# Editing a minibinder against a Hymenobacter DUF1349 protein

The starting design was a 68-residue minibinder with three helices, set against a DUF1349 domain-containing protein from Hymenobacter. Every structure and binding outcome described here was computed, not measured.

Target sequence: MKIPPYLLPLALLTACTPDSATTASAPEAATATPTTAAKDAAPLAVPGEPCNVQFGNLTFTRSLNGAAQHATVDKGVLTLRAEAKSDNFNDPDGKLTNQSAPVLLTQVDNTKPFTLTARVAPQFLETYDAGVLYVYLRPDWWQKFCFERDERARTRVVSVRTIGTSDDNDHDLVTAKQVYLKISSDAKTIGFYHSLDGKQWELARLYKNDYPATIWLGLSSQAPVGNGMSTRFDNCTLTQTSIADFRLGQ

Starting binder: DDEFLTDEEYAARQERMGERTLDFLDQYLAERGVDEAYLNDPANKQRFHREFIAYLAEKRDNGENLYD

Here is the predicted structure of the unmutated complex.
């Protein structure tokens, strides 16, 4: 006869109401200061490979996933090709991670304000094709702002924030074949905005700016499903100034 | 990438491609026994994106024309 010994353990388990309020967990959490200090002191990996792509008033100096080899600049237009199955998305369940999108990056001093604006015209050859603006630090910490063809064949703006895993949001439909996208920061807040005319702006998202002092801004294309596509960018500017009104985007 | 379309030509292409896109979406939903409420629920969004990307990629890899 096998008598389970867990009658005693069960009584002990139910009688022991652990004081979960021992949330004084932590000297380990308090020593997160070494982790924080290590993040601040840790060498920031320089993303991608060196390049020299001049466009508008900025120079892209880093290339993710061959972006510089797939970019051309002619008569004020940057054309960036994304190859088949390219995307950046860290699946929340951790099973699949796609970090293959081509991205052109330029370094920015994040202790100061910044504003990146571009007009974006993706080819939209397949579902989830997009032209994209980036705030980028590393493969598990970035944000993208997309002009994207969705699963219902509509074109719209989309935001994705990745801190470990990706969290995406659909925003306004934009039926025009091009749209202005803007990312602006006053060093404390990052705002994502879109506009049909580059003059009147619509807010998509506001974020806290928790990035370190050195970050990267960029342009990208993505073709998550299709055989590849190109995005055309023009009217691209980067300044170390912010917009005045983060609700109005201007 | 090798053509500049007029606004009218662009719209016509997008409509043609859109019809096929909607057919695949309807097929996906039917195969899973779900409806539009599934897509409109934010709790499903990230799982749907992953699964639908894989669904379309598999259809393409198996030789089904996404635009036929």
């Amino acid at each position: 006869m096998k008598i389970p010994p867990y009658l005693l353990p069960l009584a002990l388990l139910t009688a022991c109401t652990p004081d979960s309020a021992t949330t004084a967990s932590a000297p380990e959490a308090a020593t997160a200061t070494p982790t924080t200090a290590a993040k601040d002191a840790a060498p920031l990996a320089v993303p991608g490979e060196p390049c020299n792509v001049q466009f508008g008033n900025l120079t892209f100096t880093r290339s993710l996933n061959g972006a510089a080899q797939h970019a051309t600049v002619d008569k004020g237009v940057l054309t960036l090709r994304a190859e088949a199955k390219s995307d950046n998305f860290n699946d929340p369940d951790g099973k699949l991670t796609n970090q293959s999108a081509p991205v052109l990056l330029t370094q920015v001093d994040n202790t100061k304000p910044f504003t990146l604006t571009a007009r974006v015209a993706p080819q939209f050859l397949e579902t989830y094709d997009a032209g994209v603006l980036y705030v980028y630090l590393r493969p598990d910490w970035w944000q993208k702002f997309c002009f994207e063809r969705d699963e219902r064949a509509r074109t719209r703006v989309v935001s994705v924030r990745t801190i470990g895993t990706s969290d995406d949001n659909d925003h306004d439909l934009v039926t025009a074949k091009q749209v202005y996208l803007k990312i602006s920061s006053d060093a404390k807040t990052i705002g994502f905005y879109h506009s049909l005319d580059g003059k009147q702006w619509e807010l998509a998202r506001l974020y806290k700016n928790d990035y370190p002092a050195t970050i990267w801004l960029g342009l990208s294309s993505q073709a998550p499903v299709g055989n590849g596509m190109s995005t055309r960018f023009d009217n691209c500017t980067l300044t170390q100034t912010s917009i005045a009104d983060f609700r109005l985007g201007q | 990438d090798d053509e500049f379309l007029t606004d009218e030509e662009y719209a016509a292409r997008q409509e043609r491609m859109g019809e096929r896109t909607l057919d695949f979406l309807d097929q996906y939903l039917a195969e899973r026994g779900v409806d539009e409420a599934y897509l409109n629920d934010p709790a499903n969004k990230q799982r749907f994106h992953r699964e639908f990307i894989a669904y379309l990629a598999e259809k393409r890899d198996n030789g089904e024309n996404l635009y036929d």

Helix 1 ran past the target's K177, L125 and R149, while helix 2 contributed a salt bridge to R152. Helix 3 paired basic side chains with the target's D91, D93, D168 and D170, and laid hydrophobic ones against Y128, E151 and V225. Each step edited the baseline, meaning the best design so far.

## Step 1: Q46G

Introduced into the binder, Q46G left predicted affinity about the same. The helix 3 glutamine had rested on the target's P92 and hydrogen-bonded to the S166 backbone. Glycine kept neither contact, suggesting they were dispensable, but the edit was not adopted.

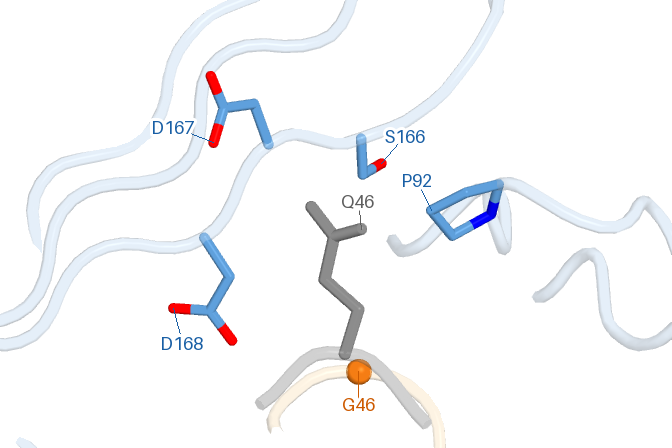
Q46G near target P92 and S166, with the old side chain gray, the new residue orange and target residues blue. Dashes in these pictures mark polar contacts in a single prediction; the text counts only contacts that most of the models share.

## Step 2: F48R

Computed binding for F48R was weaker. The helix 3 phenylalanine had lain against the target's E151, and with arginine the binder could not be placed reliably. An opposite charge was apparently no substitute for the ring.

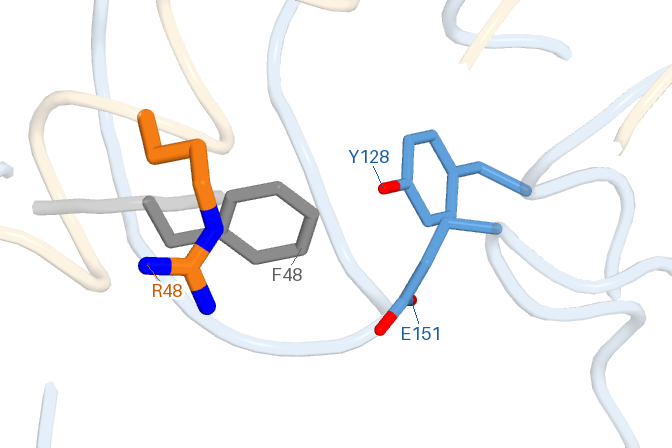
F48R with target Y128 and E151.

## Step 3: F4G+F48L+L66F

With F4G+F48L+L66F, expected affinity decreased. G4 in the N-terminal loop lost the target's R232, L48 only grazed E151, and F66 in the C-terminal loop stayed against E126. The binder also shifted. Lost aromatic packing was a plausible cause, though no edit was isolated.

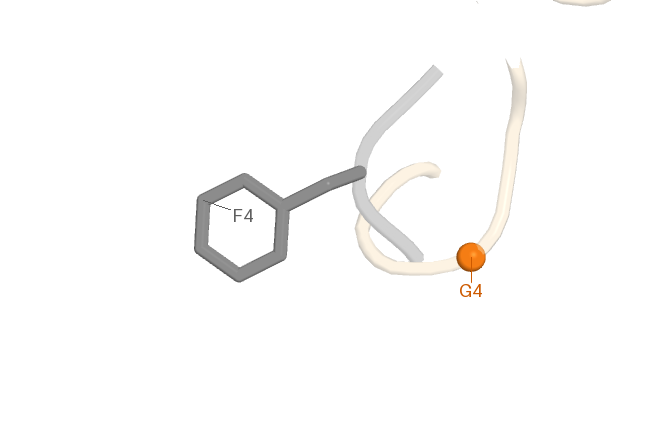
F4G, with the old binder laid onto the new pose.

## Step 4: N40Y

The N40Y variant's modelled engagement remained roughly steady. On helix 2, tyrosine leaned on the target's R152, which asparagine had only brushed. The added contact brought no clear benefit, so the baseline stood.

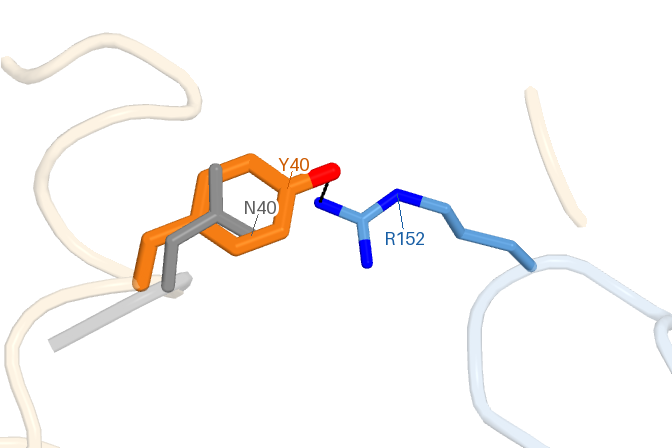
N40Y beside target R152.

## Step 5: H49N

H49N left the predicted interaction essentially undisturbed. The helix 3 histidine had touched the target's Y128 and hydrogen-bonded to D168, whereas asparagine bonded to Y128. The binder's R50 also traded salt bridges with target D91 and D93 for one with D87. These exchanges may have cancelled out, and the baseline stayed.

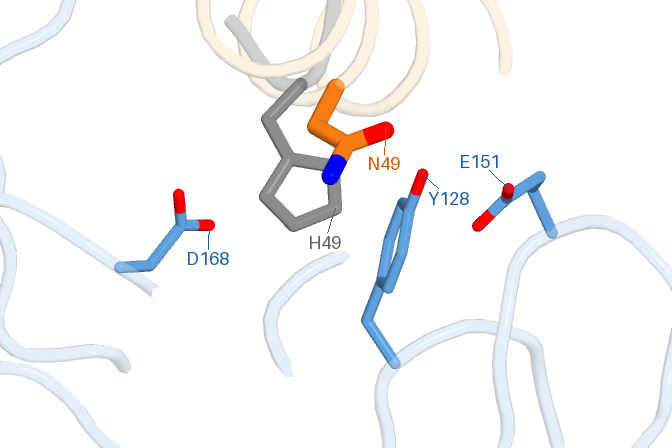
H49N among target Y128, E151 and D168.

## Step 6: D1N

The D1N variant showed about the same computed binding and was not kept. The terminal aspartate had sat against the target's Q123, while asparagine merely skimmed Q123 and L125. That contact seemed to matter little.

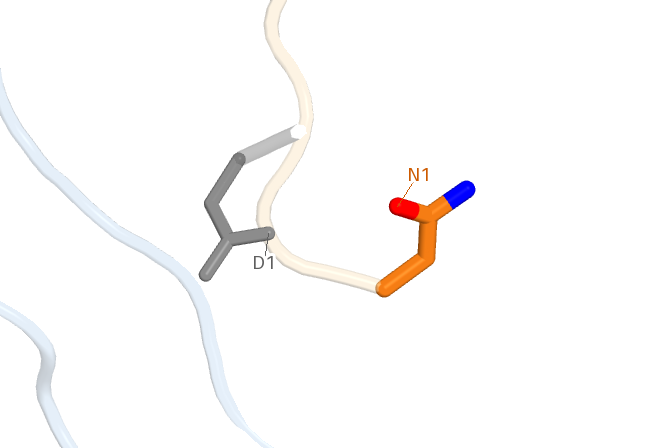
D1N, with the old binder superposed on the new pose.

## Step 7: H49R

Introduced into the binder, H49R improved predicted affinity and became the baseline. Arginine kept histidine's contact with the target's Y128 and exchanged the D168 hydrogen bond for a salt bridge to D87. Its length and positive charge probably let it cover the ring and pair with the acid at once, which neither histidine nor asparagine had done.

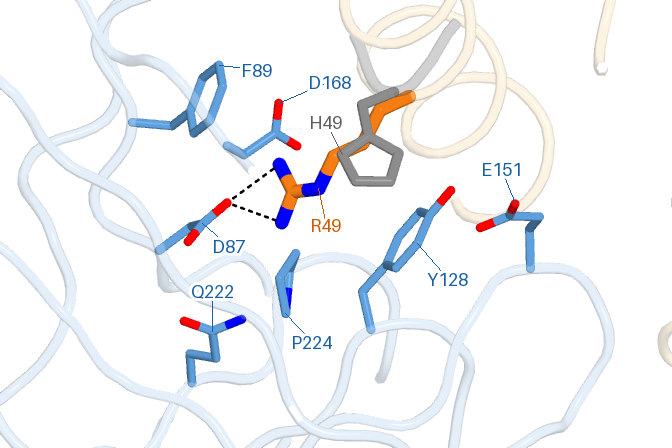
H49R with target D87, Y128 and D168.

## Step 8: E3H+R49H+R50K

For E3H+R49H+R50K, computed binding was weaker. Restoring histidine gave up the bridge to the target's D87, and K50 paired with D91 but no longer D93. Binder loop position 3 made only glancing contact either way. Undoing step 7 likely contributed, though the other edits may have too.

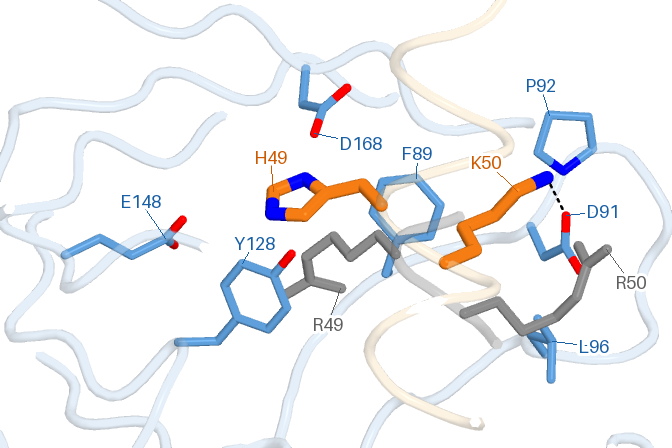
R50K and R49H near target F89, D91, Y128 and D168.

## Step 9: L5D+G18L+R49D

With L5D+G18L+R49D, expected affinity fell sharply. The loop's D5 retained a backbone hydrogen bond to the target's K177, and L18 on helix 1 met A153. D49 lost target D87 and, in a shifted pose, paired with R152 while sitting close to the negative E151. Charge reversal in this acidic region was a likely culprit, but it was not tested alone.

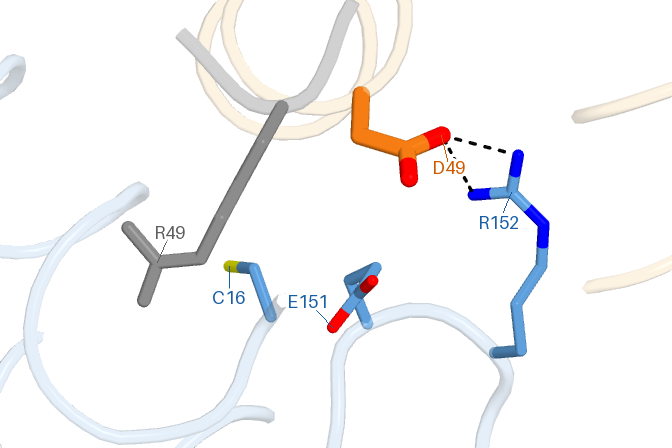
R49D near target E151 and R152, with the old binder laid onto the new pose.

## Step 10: Y10M+R49I+A57L

The Y10M+R49I+A57L variant's modelled engagement faded. As the binder shifted, position 10 on helix 1 moved from the target's K177 to L125, and L57 on helix 3 settled against K85 and V225. I49 still covered target Y128 but could not pair with D87, hinting that packing alone was not enough there.

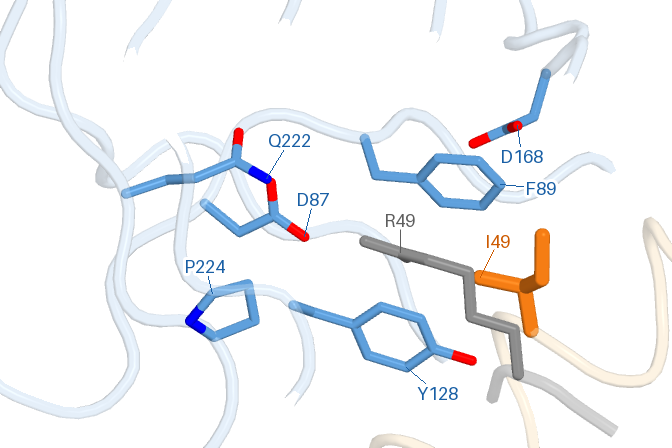
R49I with target D87, F89 and Y128.

## Step 11: N40D

N40D undermined the predicted interaction. Neither residue held a lasting target contact in this background, so local contacts did not explain the result. The binder did move, and its K45 lost a salt bridge to the target's D168.

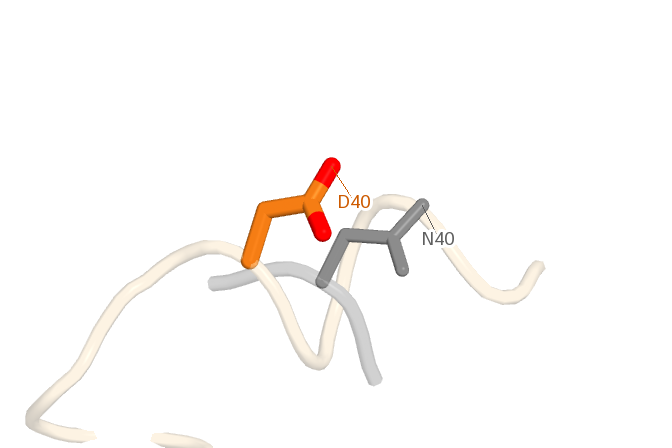
N40D, with no target residue near enough to draw.

## Step 12: R13G+F48E+R50L

The R13G+F48E+R50L variant showed far poorer computed binding. G13 on helix 1 lost a hydrogen bond to the target's Q123 backbone, and E48 came away from E151. L50 lay against target F89, D91 and L96 but could not replace arginine's salt bridges to D91 and D93. The damage could not be divided among these losses.

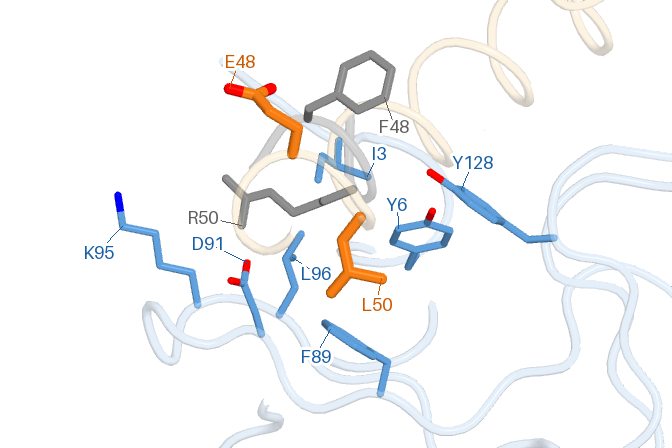
R50L and F48E with target F89, D91, L96 and Y128.

## Step 13: R60E

Introduced into helix 3, R60E compromised predicted affinity. Arginine had paired with the target's E126 and rested on G226, while glutamate turned to K85 and N227. The new salt bridge and hydrogen bond apparently did not repay what was lost.

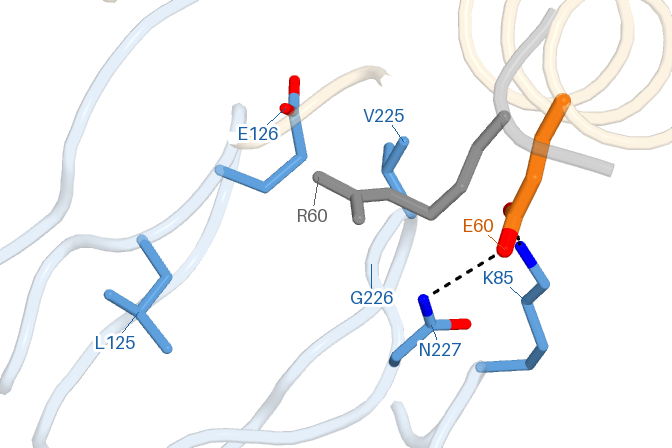
R60E among target K85, E126, G226 and N227.

## Step 14: M17L+L39I+A57H

Computed binding for M17L+L39I+A57H was tighter, and all three edits joined the baseline. On helix 1, L17 kept methionine's contact with the target's L125 and the backbone hydrogen bond to R149. On helix 2, I39 firmed up a marginal contact with target R152.

Where alanine had scarcely reached the target's V225, H57 fitted against K85 and V225 and hydrogen-bonded to the P224 and V225 backbone. Histidine offers both a flat ring and polar nitrogens, which plausibly suited this loop, but no single edit could be credited.

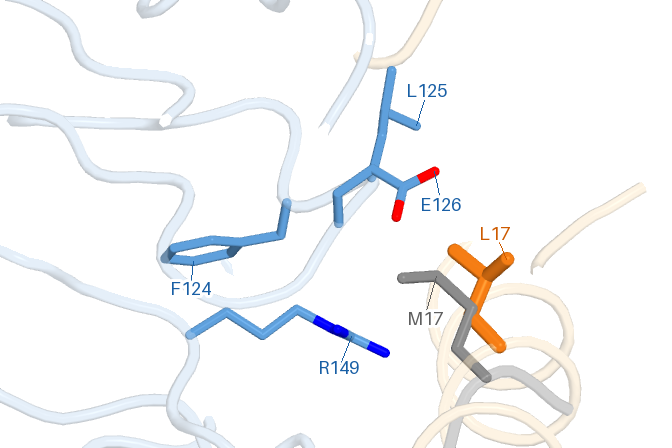
M17L beside target F124, L125, E126 and R149.

## Step 15: R32H

With R32H, expected affinity stayed about level. Neither side chain at this helix 1 position engaged the target consistently, and the baseline was retained.

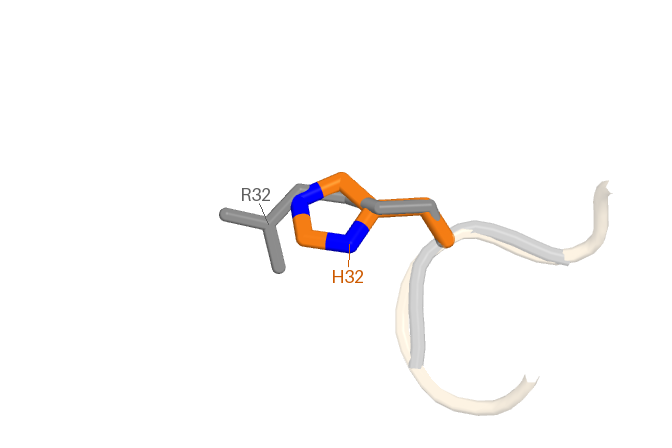
R32H, with no target residue within drawing range.

## Step 16: L17V+R50Y+R60Y

The L17V+R50Y+R60Y variant's predicted engagement weakened. The shorter V17 hardly reached the target's L125, and the pose changed. Y50 hydrogen-bonded to target D87 instead of pairing with D91 and D93, while Y60 reduced the E126 salt bridge to a hydrogen bond. Lost charge and looser packing may both have mattered.

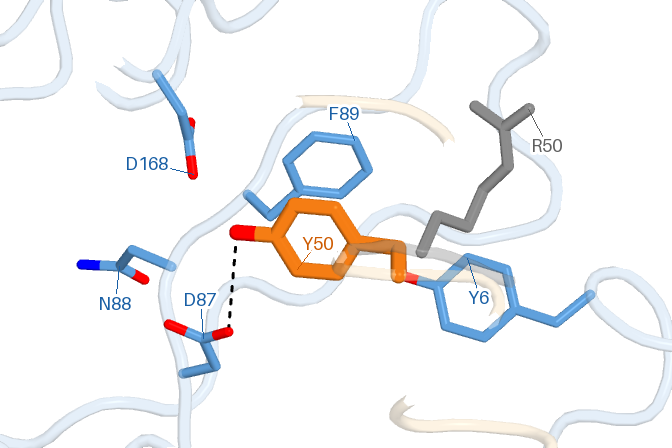
R50Y near target D87 and F89, with the old binder superposed on the new pose.

## Step 17: D2V+Y10W+R32H

D2V+Y10W+R32H undermined the modelled interaction. Binder loop position 2 moved from the target's Q123 to R232, W10 stayed on K177, and H32 had no stable partner. The binder shifted, and its I53 lost target P224. Since R32H alone had been neutral, suspicion fell on the other edits or the combination.

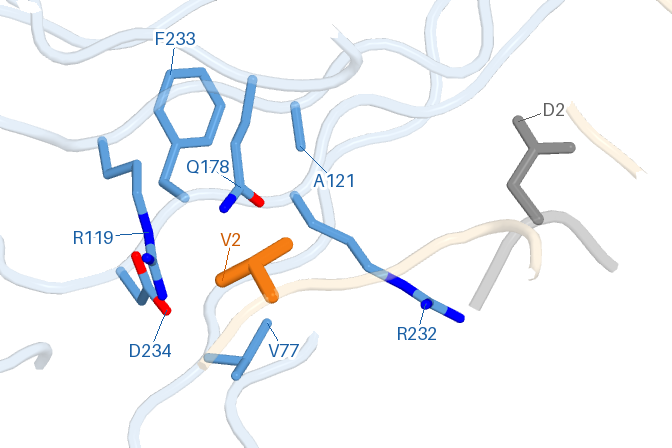
D2V near target R119, Q178 and R232, with the old binder laid onto the new pose.

## The final design and what the target wants

The best design came from step 14 and carried M17L+L39I+H49R+A57H. Its predicted binding was far better than the starting design's, and its interface was modelled with confidence.

Final binder: DDEFLTDEEYAARQERLGERTLDFLDQYLAERGVDEAYINDPANKQRFRREFIAYLHEKRDNGENLYD

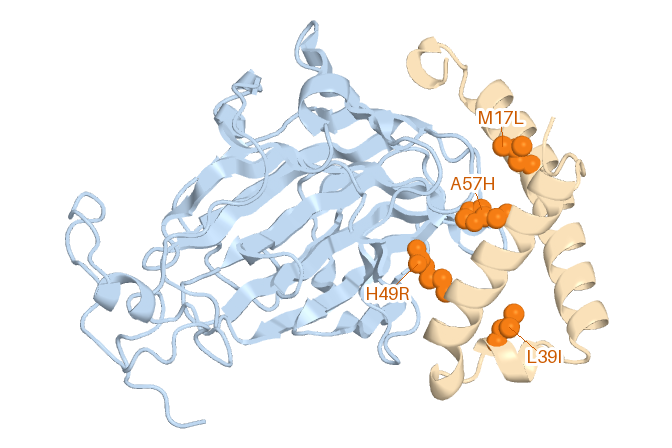
The final complex, with the target pale blue, the binder pale orange and side chains that differ from the start as orange spheres.

The predictions favored a helix 3 that met the target's acids with long, basic side chains: binder K45 with target D168 and D170, R49 with D87, R50 with D91 and D93, and R60 with E126. Single edits supported R49 and R60 most directly. Between these charges, the favored binder kept aromatic F48 and F52 against the target's E151, hydrophobic I53 and L56 against V225, and H57 bonded to that loop's backbone.

Elsewhere, it placed Y10 on the target's K177, L17 on L125 and I39 on R152, although the evidence for these, as for H57, came from grouped edits. Binder positions 1, 32 and 46 tolerated the edits tried alone. The predictions disfavored arginine at 48, acids at 40 and 60, and every combination that removed the ring at 48 or the arginine at 49 or 50.